The target was a carbohydrate binding module family 25 domain-containing protein from Halobacteroidaceae: MDDAKIEVKPTPITAGEKVTISYNGILAESGAEKVYLHAGIGFNDEWRDVTSIQMKKEDAEKWQAQLKVNTTDRFNFCFKDSAENWDNNQGSNWSFEVHDGQQYN

The starting antibody Fv, with VH and VL each numbered sequentially: VH: QVQLVQSGAEVKKPGSSVKVSCKASGYTITSHGISWVRQAPGQGLEWMGRILPFLGQTNYAQKFQGRVTITADKSTSTAYMELSSLRSEDTAVYYCARVYSTRPRSVGLDYWGQGTTVTVSS VL: QSVLTQPPSASGTPGQRVTISCSGSSSLLGESGVNWYQQLPGTAPKLLIYDNNKRARGVPDRFSGSKSGTSASLAISGLQSEDEADYYCAAWDFNLNVYVFGGGIKLTVL

This is the structural model for those sequences.
């Protein structure tokens, strides 16, 4: 039985266009003071360009980040807080295709 | 074959700025970030900052915040580091290096430019 | 403030094994994979070891890395004269979002 921990809008993700990632998983439920989107690109077992992006708190239990993904490589992410806790989806992380299908020829 | 080729040596006066270039070849420059690292004479390595093109984001070491600007130009496959308000302590060799990671908790620098000597003297 | 600490120097003789250490905080080495760089005199640094114990492409297998808790080590077996260089540990600080280098260690081959 899956709990919806994240929301990615819009899907599919289009390169160069804004996407919003929302999080309400275990770090948010546990009252984290800060939540970071921890992201990288490439194969989900071989991330490139790993970075942490501080998320904004929208509600008591909901965090969001707005960004543009400027590559057609896969976009991979998990979450961390400021107290060295991680939510990596039980090791699977989250991995999304990024499309270039906005070419209007 | 991945290569990072940097611009030539510079001699600068205190209070001026320097802009060092780093031309990448052998890979698509936007598929990896670029870091800048400097080394003063006889000293260790000092990380200055990086740019991650896939997000258009930069991170700077606190020491350089406000003085350093790192950019990348996709069309020319070139990254730049500009350091302003130069002081004699900024005399160093400046390296660009390609950001490399293979796991979510490991970030490194796998290819380095040859270095650019910047001398700040009156 | 994130710091990686290395002894300033080490030495060994050809053919022997030398271990170079690096220590840091739990928030740094406890959370992040350690990388090792070799810098030969007058040259740019070169990646040797990434993610604690993985060798970069082209690095001989006599170089190996390990990490236990907040302490990391680079081991060089079968020491050769060309191994004389400065060695740096480094790690990304995910709390401060910066890269941290150790102070470096000068390895002399006698």

All structures and binding outcomes described here were predicted by computation, and none was measured.

The first trial made the mutations VH G56H+R105L. G56, in CDR-H2, only grazed target N70, while R105, in CDR-H3, lay against target W86. The result was a large predicted loss, and the starting design remained the running best. The variant could not be placed reliably on the target, so there were no new contacts to read. Histidine may have crowded a spot suited to glycine, or leucine may have fitted the tryptophan poorly.

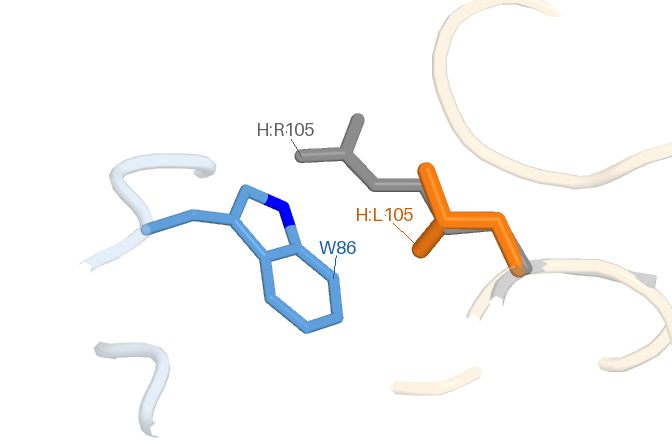
VH R105L beside target W86, with the old side chain in gray, the new one in orange and the target in blue. The close-ups each come from a single predicted structure, whose polar contacts are dashed; the text goes by what most predictions agree on, which may be fewer bonds.

Trial 2 tested VH F54Y in CDR-H2. The phenylalanine nestled among target I41, D49, T71 and F75, and its backbone hydrogen-bonded to target N70. Adding the hydroxyl brought a predicted loss. Tyrosine formed a hydrogen bond to target D49 but no longer touched F75, and neighbouring VH L55 shifted from target I53 and L67 to F75. The new polar contact probably did not repay the disturbed hydrophobic packing.

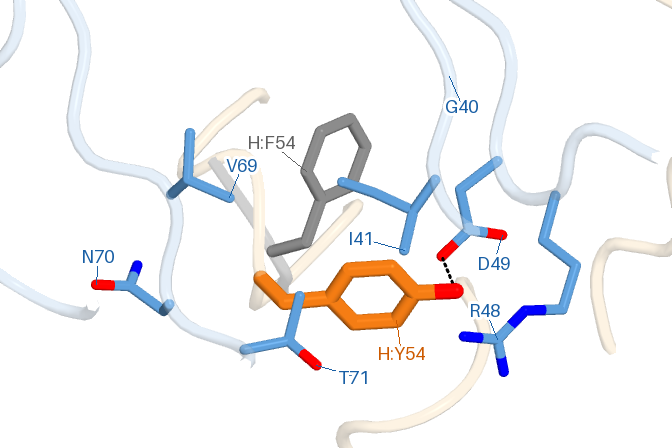
VH F54Y with target I41, D49, N70 and T71.

Trial 3 changed CDR-H3 with VH R105N+V107L. R105 rested on target W86, and V107 just reached target V50. A predicted loss followed. Leucine packed against target V50, but asparagine found no lasting partner. This suggested that the long side chain covering the tryptophan was worth more than the added packing, although neither mutation was tested alone.

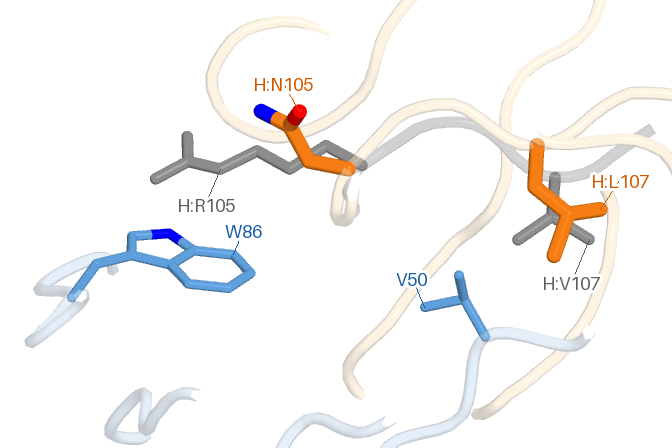
VH R105N+V107L with target V50 and W86.

In trial 4, VH S101D+V107Y, the light contact of V107 with target V50 was altered together with S101, which touched that valine and hydrogen-bonded to the target backbone at W47, D49 and V50. The predicted loss was large, and no dependable binding geometry emerged. Aspartate cannot ordinarily donate a side-chain hydrogen bond as serine does, and its charge may have been unwelcome near target D49. The bulk of tyrosine could also have contributed.

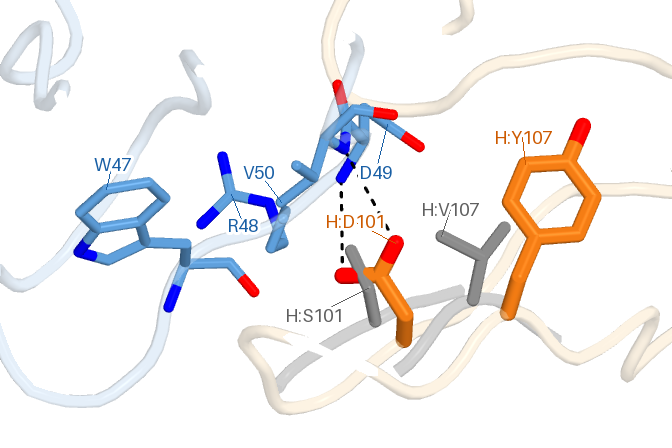
VH S101D+V107Y with target W47, R48, D49 and V50.

Trial 5, VH F54M+S101W, replaced both the ring seated by target I41 and F75 and the serine bonded to the target backbone. This pair gave a predicted loss. Methionine kept contact with target I41 but gave up F75, and VH L55 again left target I53 and L67. Tryptophan lay against target R48 and V50 without the serine's hydrogen bonds. Either the rearranged packing or the missing bonds could have been responsible.

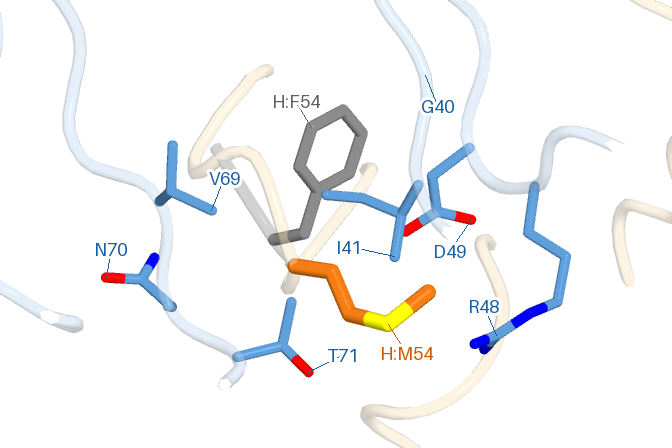
VH F54M with target I41, R48, D49, N70 and T71.

Trial 6 combined VH G33Y+F54I. G33, in CDR-H1, hydrogen-bonded through its backbone to target D49, one of the residues surrounding VH F54. The outcome was a large predicted loss, with no trustworthy model of the complex. Tyrosine may have blocked the close approach that glycine allowed, and branched isoleucine may have been a poor substitute for a flat ring.

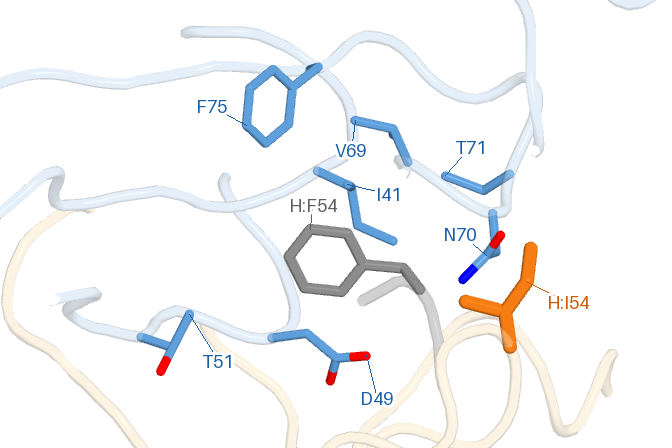
VH F54I, overlaid on the earlier design's pose, with target I41, D49, T71 and F75.

Trial 7 made the single mutation VH R50V in CDR-H2, where arginine hydrogen-bonded to target T51 and the backbone of target V50. It produced a predicted loss. The new valine made no stable contact, and the backbone bond between VH T102 and target W47 also disappeared. A short, nonpolar side chain apparently lacked the reach and the hydrogen-bond donors that this target strand called for.

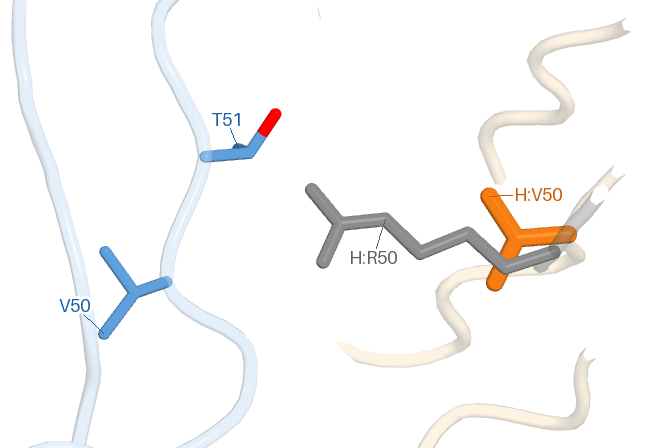
VH R50V with target V50 and T51.

Trial 8 introduced VH P104G in CDR-H3. Proline leaned on target W47 and made a backbone hydrogen bond to target H38. Predicted binding was essentially unchanged, and the mutation was not kept. Glycine preserved the bond to H38, while the packing on W47 and the backbone bond from VH T102 to that tryptophan were lost. The backbone at this position seemed to matter more than the ring.

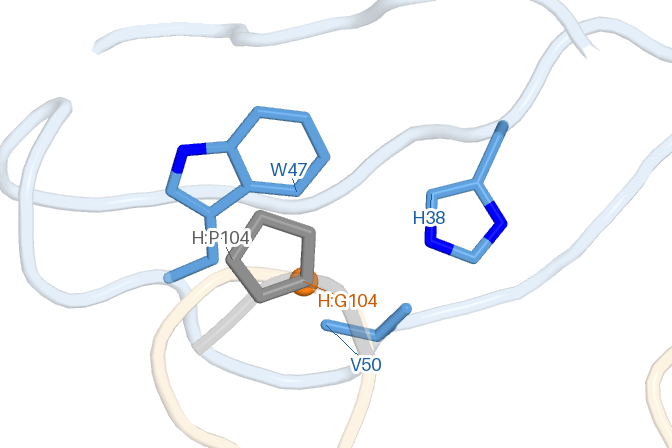
VH P104G with target H38, W47 and V50.

Trial 9 spanned both chains with VH S31T + VL F94T. S31, in CDR-H1, made a backbone hydrogen bond to target R48, and F94, in CDR-L3, sat against target H38, V50 and K80. Together they caused a large predicted loss and left the binding mode uncertain. Threonine was probably too small to cover the surface under the phenyl ring, but a cost from the VH mutation could not be excluded.

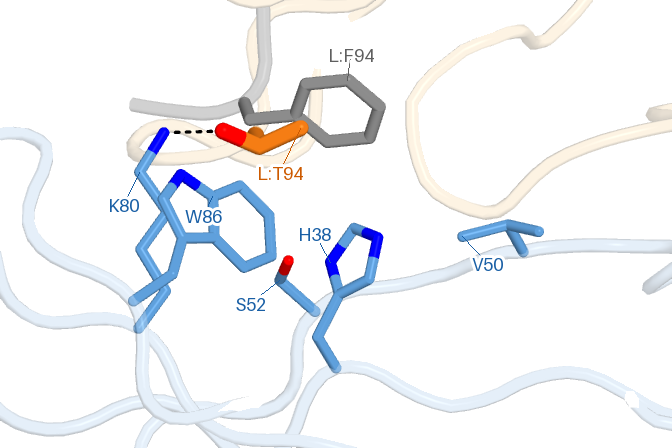
VL F94T with target H38, V50 and K80.

Trial 10 tested VH L55D+T102Y. L55 touched the hydrophobic target residues I53 and L67, while T102 touched target E46 and shared a backbone hydrogen bond with target W47. A large predicted loss resulted, without a well-defined complex. Burying a carboxylate against hydrocarbon is costly because it gives up water and gains no polar partner, which made aspartate a plausible cause. The effect of tyrosine could not be separated.

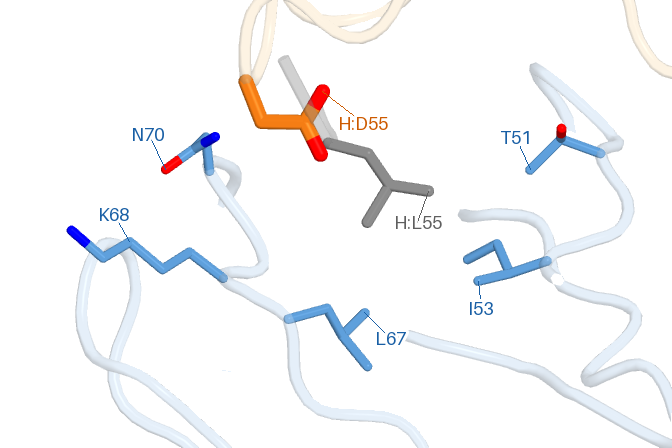
VH L55D, overlaid on the earlier design's pose, with target T51, I53 and L67.

Trial 11 made VH S31R, at the serine whose backbone bonded to target R48. It gave a predicted gain and became the running best. Arginine kept that bond and added a salt bridge to target D73. Nearby, VH S101 gained packing against target R48 and lost its bond to the backbone of target D49. The salt bridge probably outweighed the cost of bringing another positive charge close to R48.

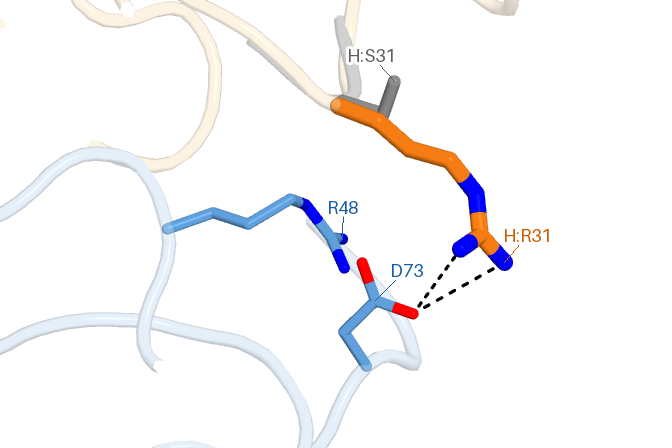
VH S31R with target R48 and D73.

With VH R31 carried forward, trial 12 added VH S101L + VL N97Y. S101 now rested against target R48 and V50, and N97, in CDR-L3, hydrogen-bonded to target T51 and the backbone of target S52. The variant showed a large predicted loss and could not be positioned with confidence. Two small polar residues had become bulky ones, so crowding and broken hydrogen bonds were both possible reasons.

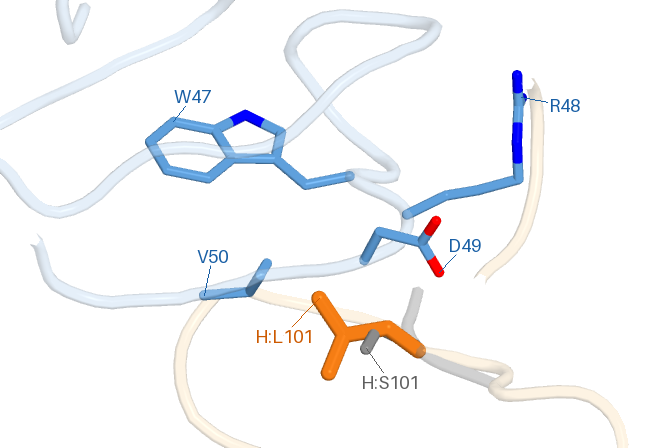
VH S101L with target W47, R48, D49 and V50.

Trial 13 paired VH R50S+P53T. R50 bonded to target T51 and the backbone of target V50, whereas P53 only brushed target D49 and N70. The predicted loss was large. Serine held no steady contact, and threonine scarcely reached N70. As with valine earlier, removing the arginine's hydrogen bonds probably hurt, and replacing the rigid proline may also have loosened CDR-H2.

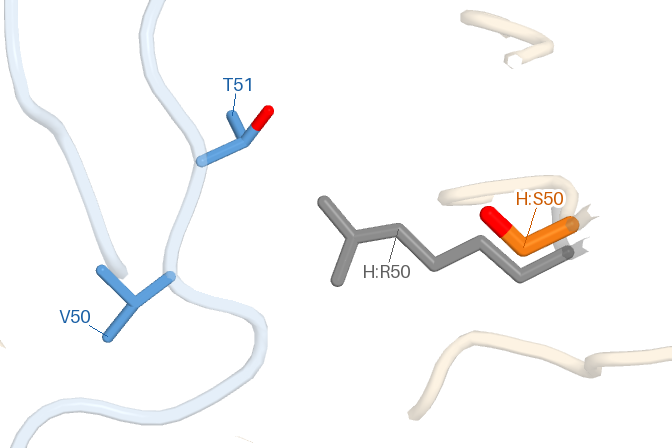
VH R50S with target V50 and T51.

Trial 14, VH G33T + VL S27T, changed two residues that made backbone hydrogen bonds, G33 to target D49 and S27, in CDR-L1, to target E84. There was no clear predicted gain or loss, so the running best stood. VH T33 lost its bond, while VL T27 kept its own and added packing on E84. Elsewhere, VL E31 gained a salt bridge to target K80 and VH Q57 let go of target T51. These and other shifts may have cancelled out.

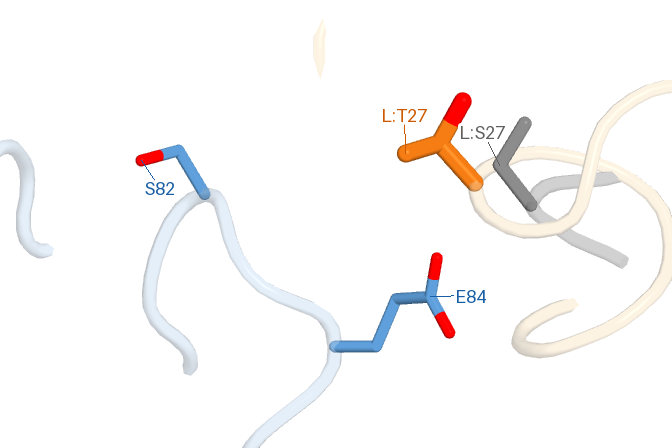
VL S27T with target S82 and E84.

Trial 15 altered CDR-L1 with VL S27H+E31Q. S27 made its backbone bond to target E84, and E31 hydrogen-bonded to target W86 while lying against E84, acid beside acid. The pair yielded a predicted gain and was carried forward. Histidine kept the backbone bond, glutamine still touched E84 but showed no bond to W86, and VL S26 gained a hydrogen bond to E84. Relief of charge repulsion was a likely reason, although neither mutation could be credited alone.

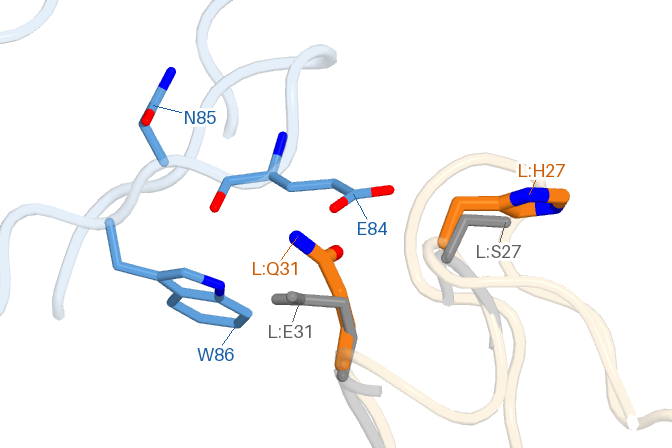
VL S27H+E31Q with target E84, N85 and W86.

Trial 16 tested VH F54M+L55Y. F54 sat among target I41, D49, T71 and F75, and L55 at this stage touched target I53. The variant suffered a large predicted loss. Methionine lost target T71 and F75, while tyrosine left I53 for target I41, D49, T51 and F75 and bonded to the D49 backbone. Tyrosine seemed to take over part of the phenylalanine's site, and its new contacts apparently could not replace the original fit.

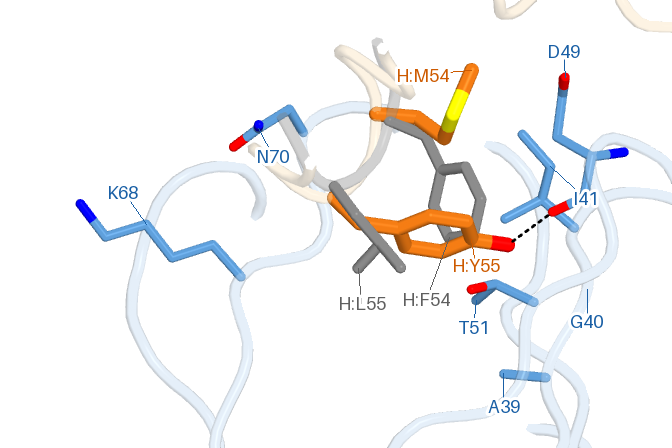
VH F54M+L55Y with target I41, D49, T51 and N70.

Trial 17 made VH L55I + VL N95D. L55 lay against target I53, and N95, in CDR-L3, hydrogen-bonded to target K80. A predicted gain made this the running best. Isoleucine reached both target I53 and L67, and aspartate turned the hydrogen bond with K80 into a salt bridge. Each mutation roughly preserved size while suiting its surroundings, so either or both could have helped.

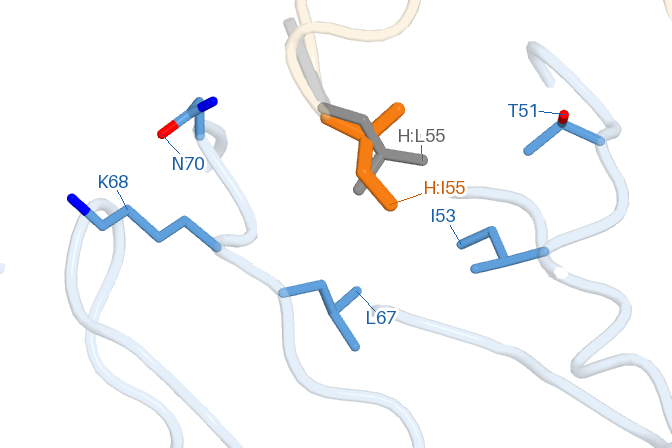
VH L55I with target T51, I53 and L67.

Trial 18 introduced VL S26Y, where serine hydrogen-bonded to target E84. Predicted binding stayed about level, and serine was retained. Tyrosine packed against E84 instead of bonding to it, and VL H27 lost its backbone bond to the same residue. The added packing may simply have offset the missing hydrogen bonds.

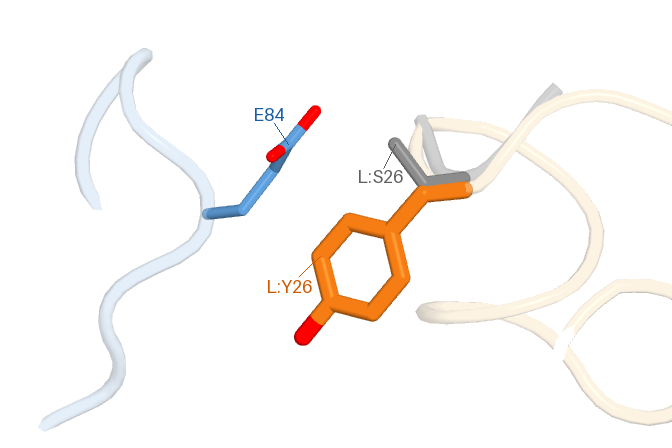
VL S26Y with target E84.

The best design overall came from trial 17. It carried VH S31R+L55I and VL S27H+E31Q+N95D, and it showed a large predicted gain over the start. Its interface was modelled with confidence and included a hydrogen bond from VL Q31 to target W86.

Its sequence: VH: QVQLVQSGAEVKKPGSSVKVSCKASGYTITRHGISWVRQAPGQGLEWMGRILPFIGQTNYAQKFQGRVTITADKSTSTAYMELSSLRSEDTAVYYCARVYSTRPRSVGLDYWGQGTTVTVSS VL: QSVLTQPPSASGTPGQRVTISCSGSSHLLGQSGVNWYQQLPGTAPKLLIYDNNKRARGVPDRFSGSKSGTSASLAISGLQSEDEADYYCAAWDFDLNVYVFGGGIKLTVL

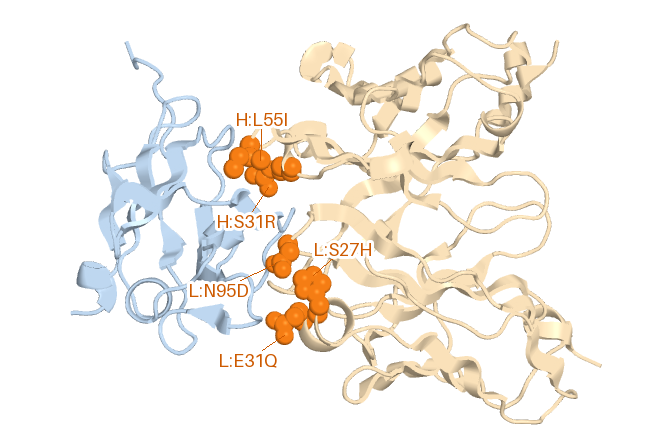
The whole final complex, with the target in pale blue, the binder in pale orange and the side chains that differ from the start as orange spheres.

Against this target, the predictions favored a binder that kept its close fit along target residues W47 to I53. That meant a long hydrogen-bond donor, arginine, at VH 50, phenylalanine at VH 54 for target I41 and F75, and an aliphatic residue at VH 55 for target I53 and L67. They also favored keeping the small VH S101, the long VH R105, the aromatic VL F94 and the polar VL N97, although these were changed only in paired mutations. VH P104 and VL S26 tolerated the substitutions tried.

The predicted gains all included a better match to the target's charges: arginine at VH 31 for target D73, neutral glutamine at VL 31 beside target E84, and aspartate at VL 95 for target K80, with only the first tested alone. The predictions argued against shortening VH R50 or replacing VH F54, even with tyrosine, and against combinations that put an acid or a bulkier side chain at VH 55 or VH 101.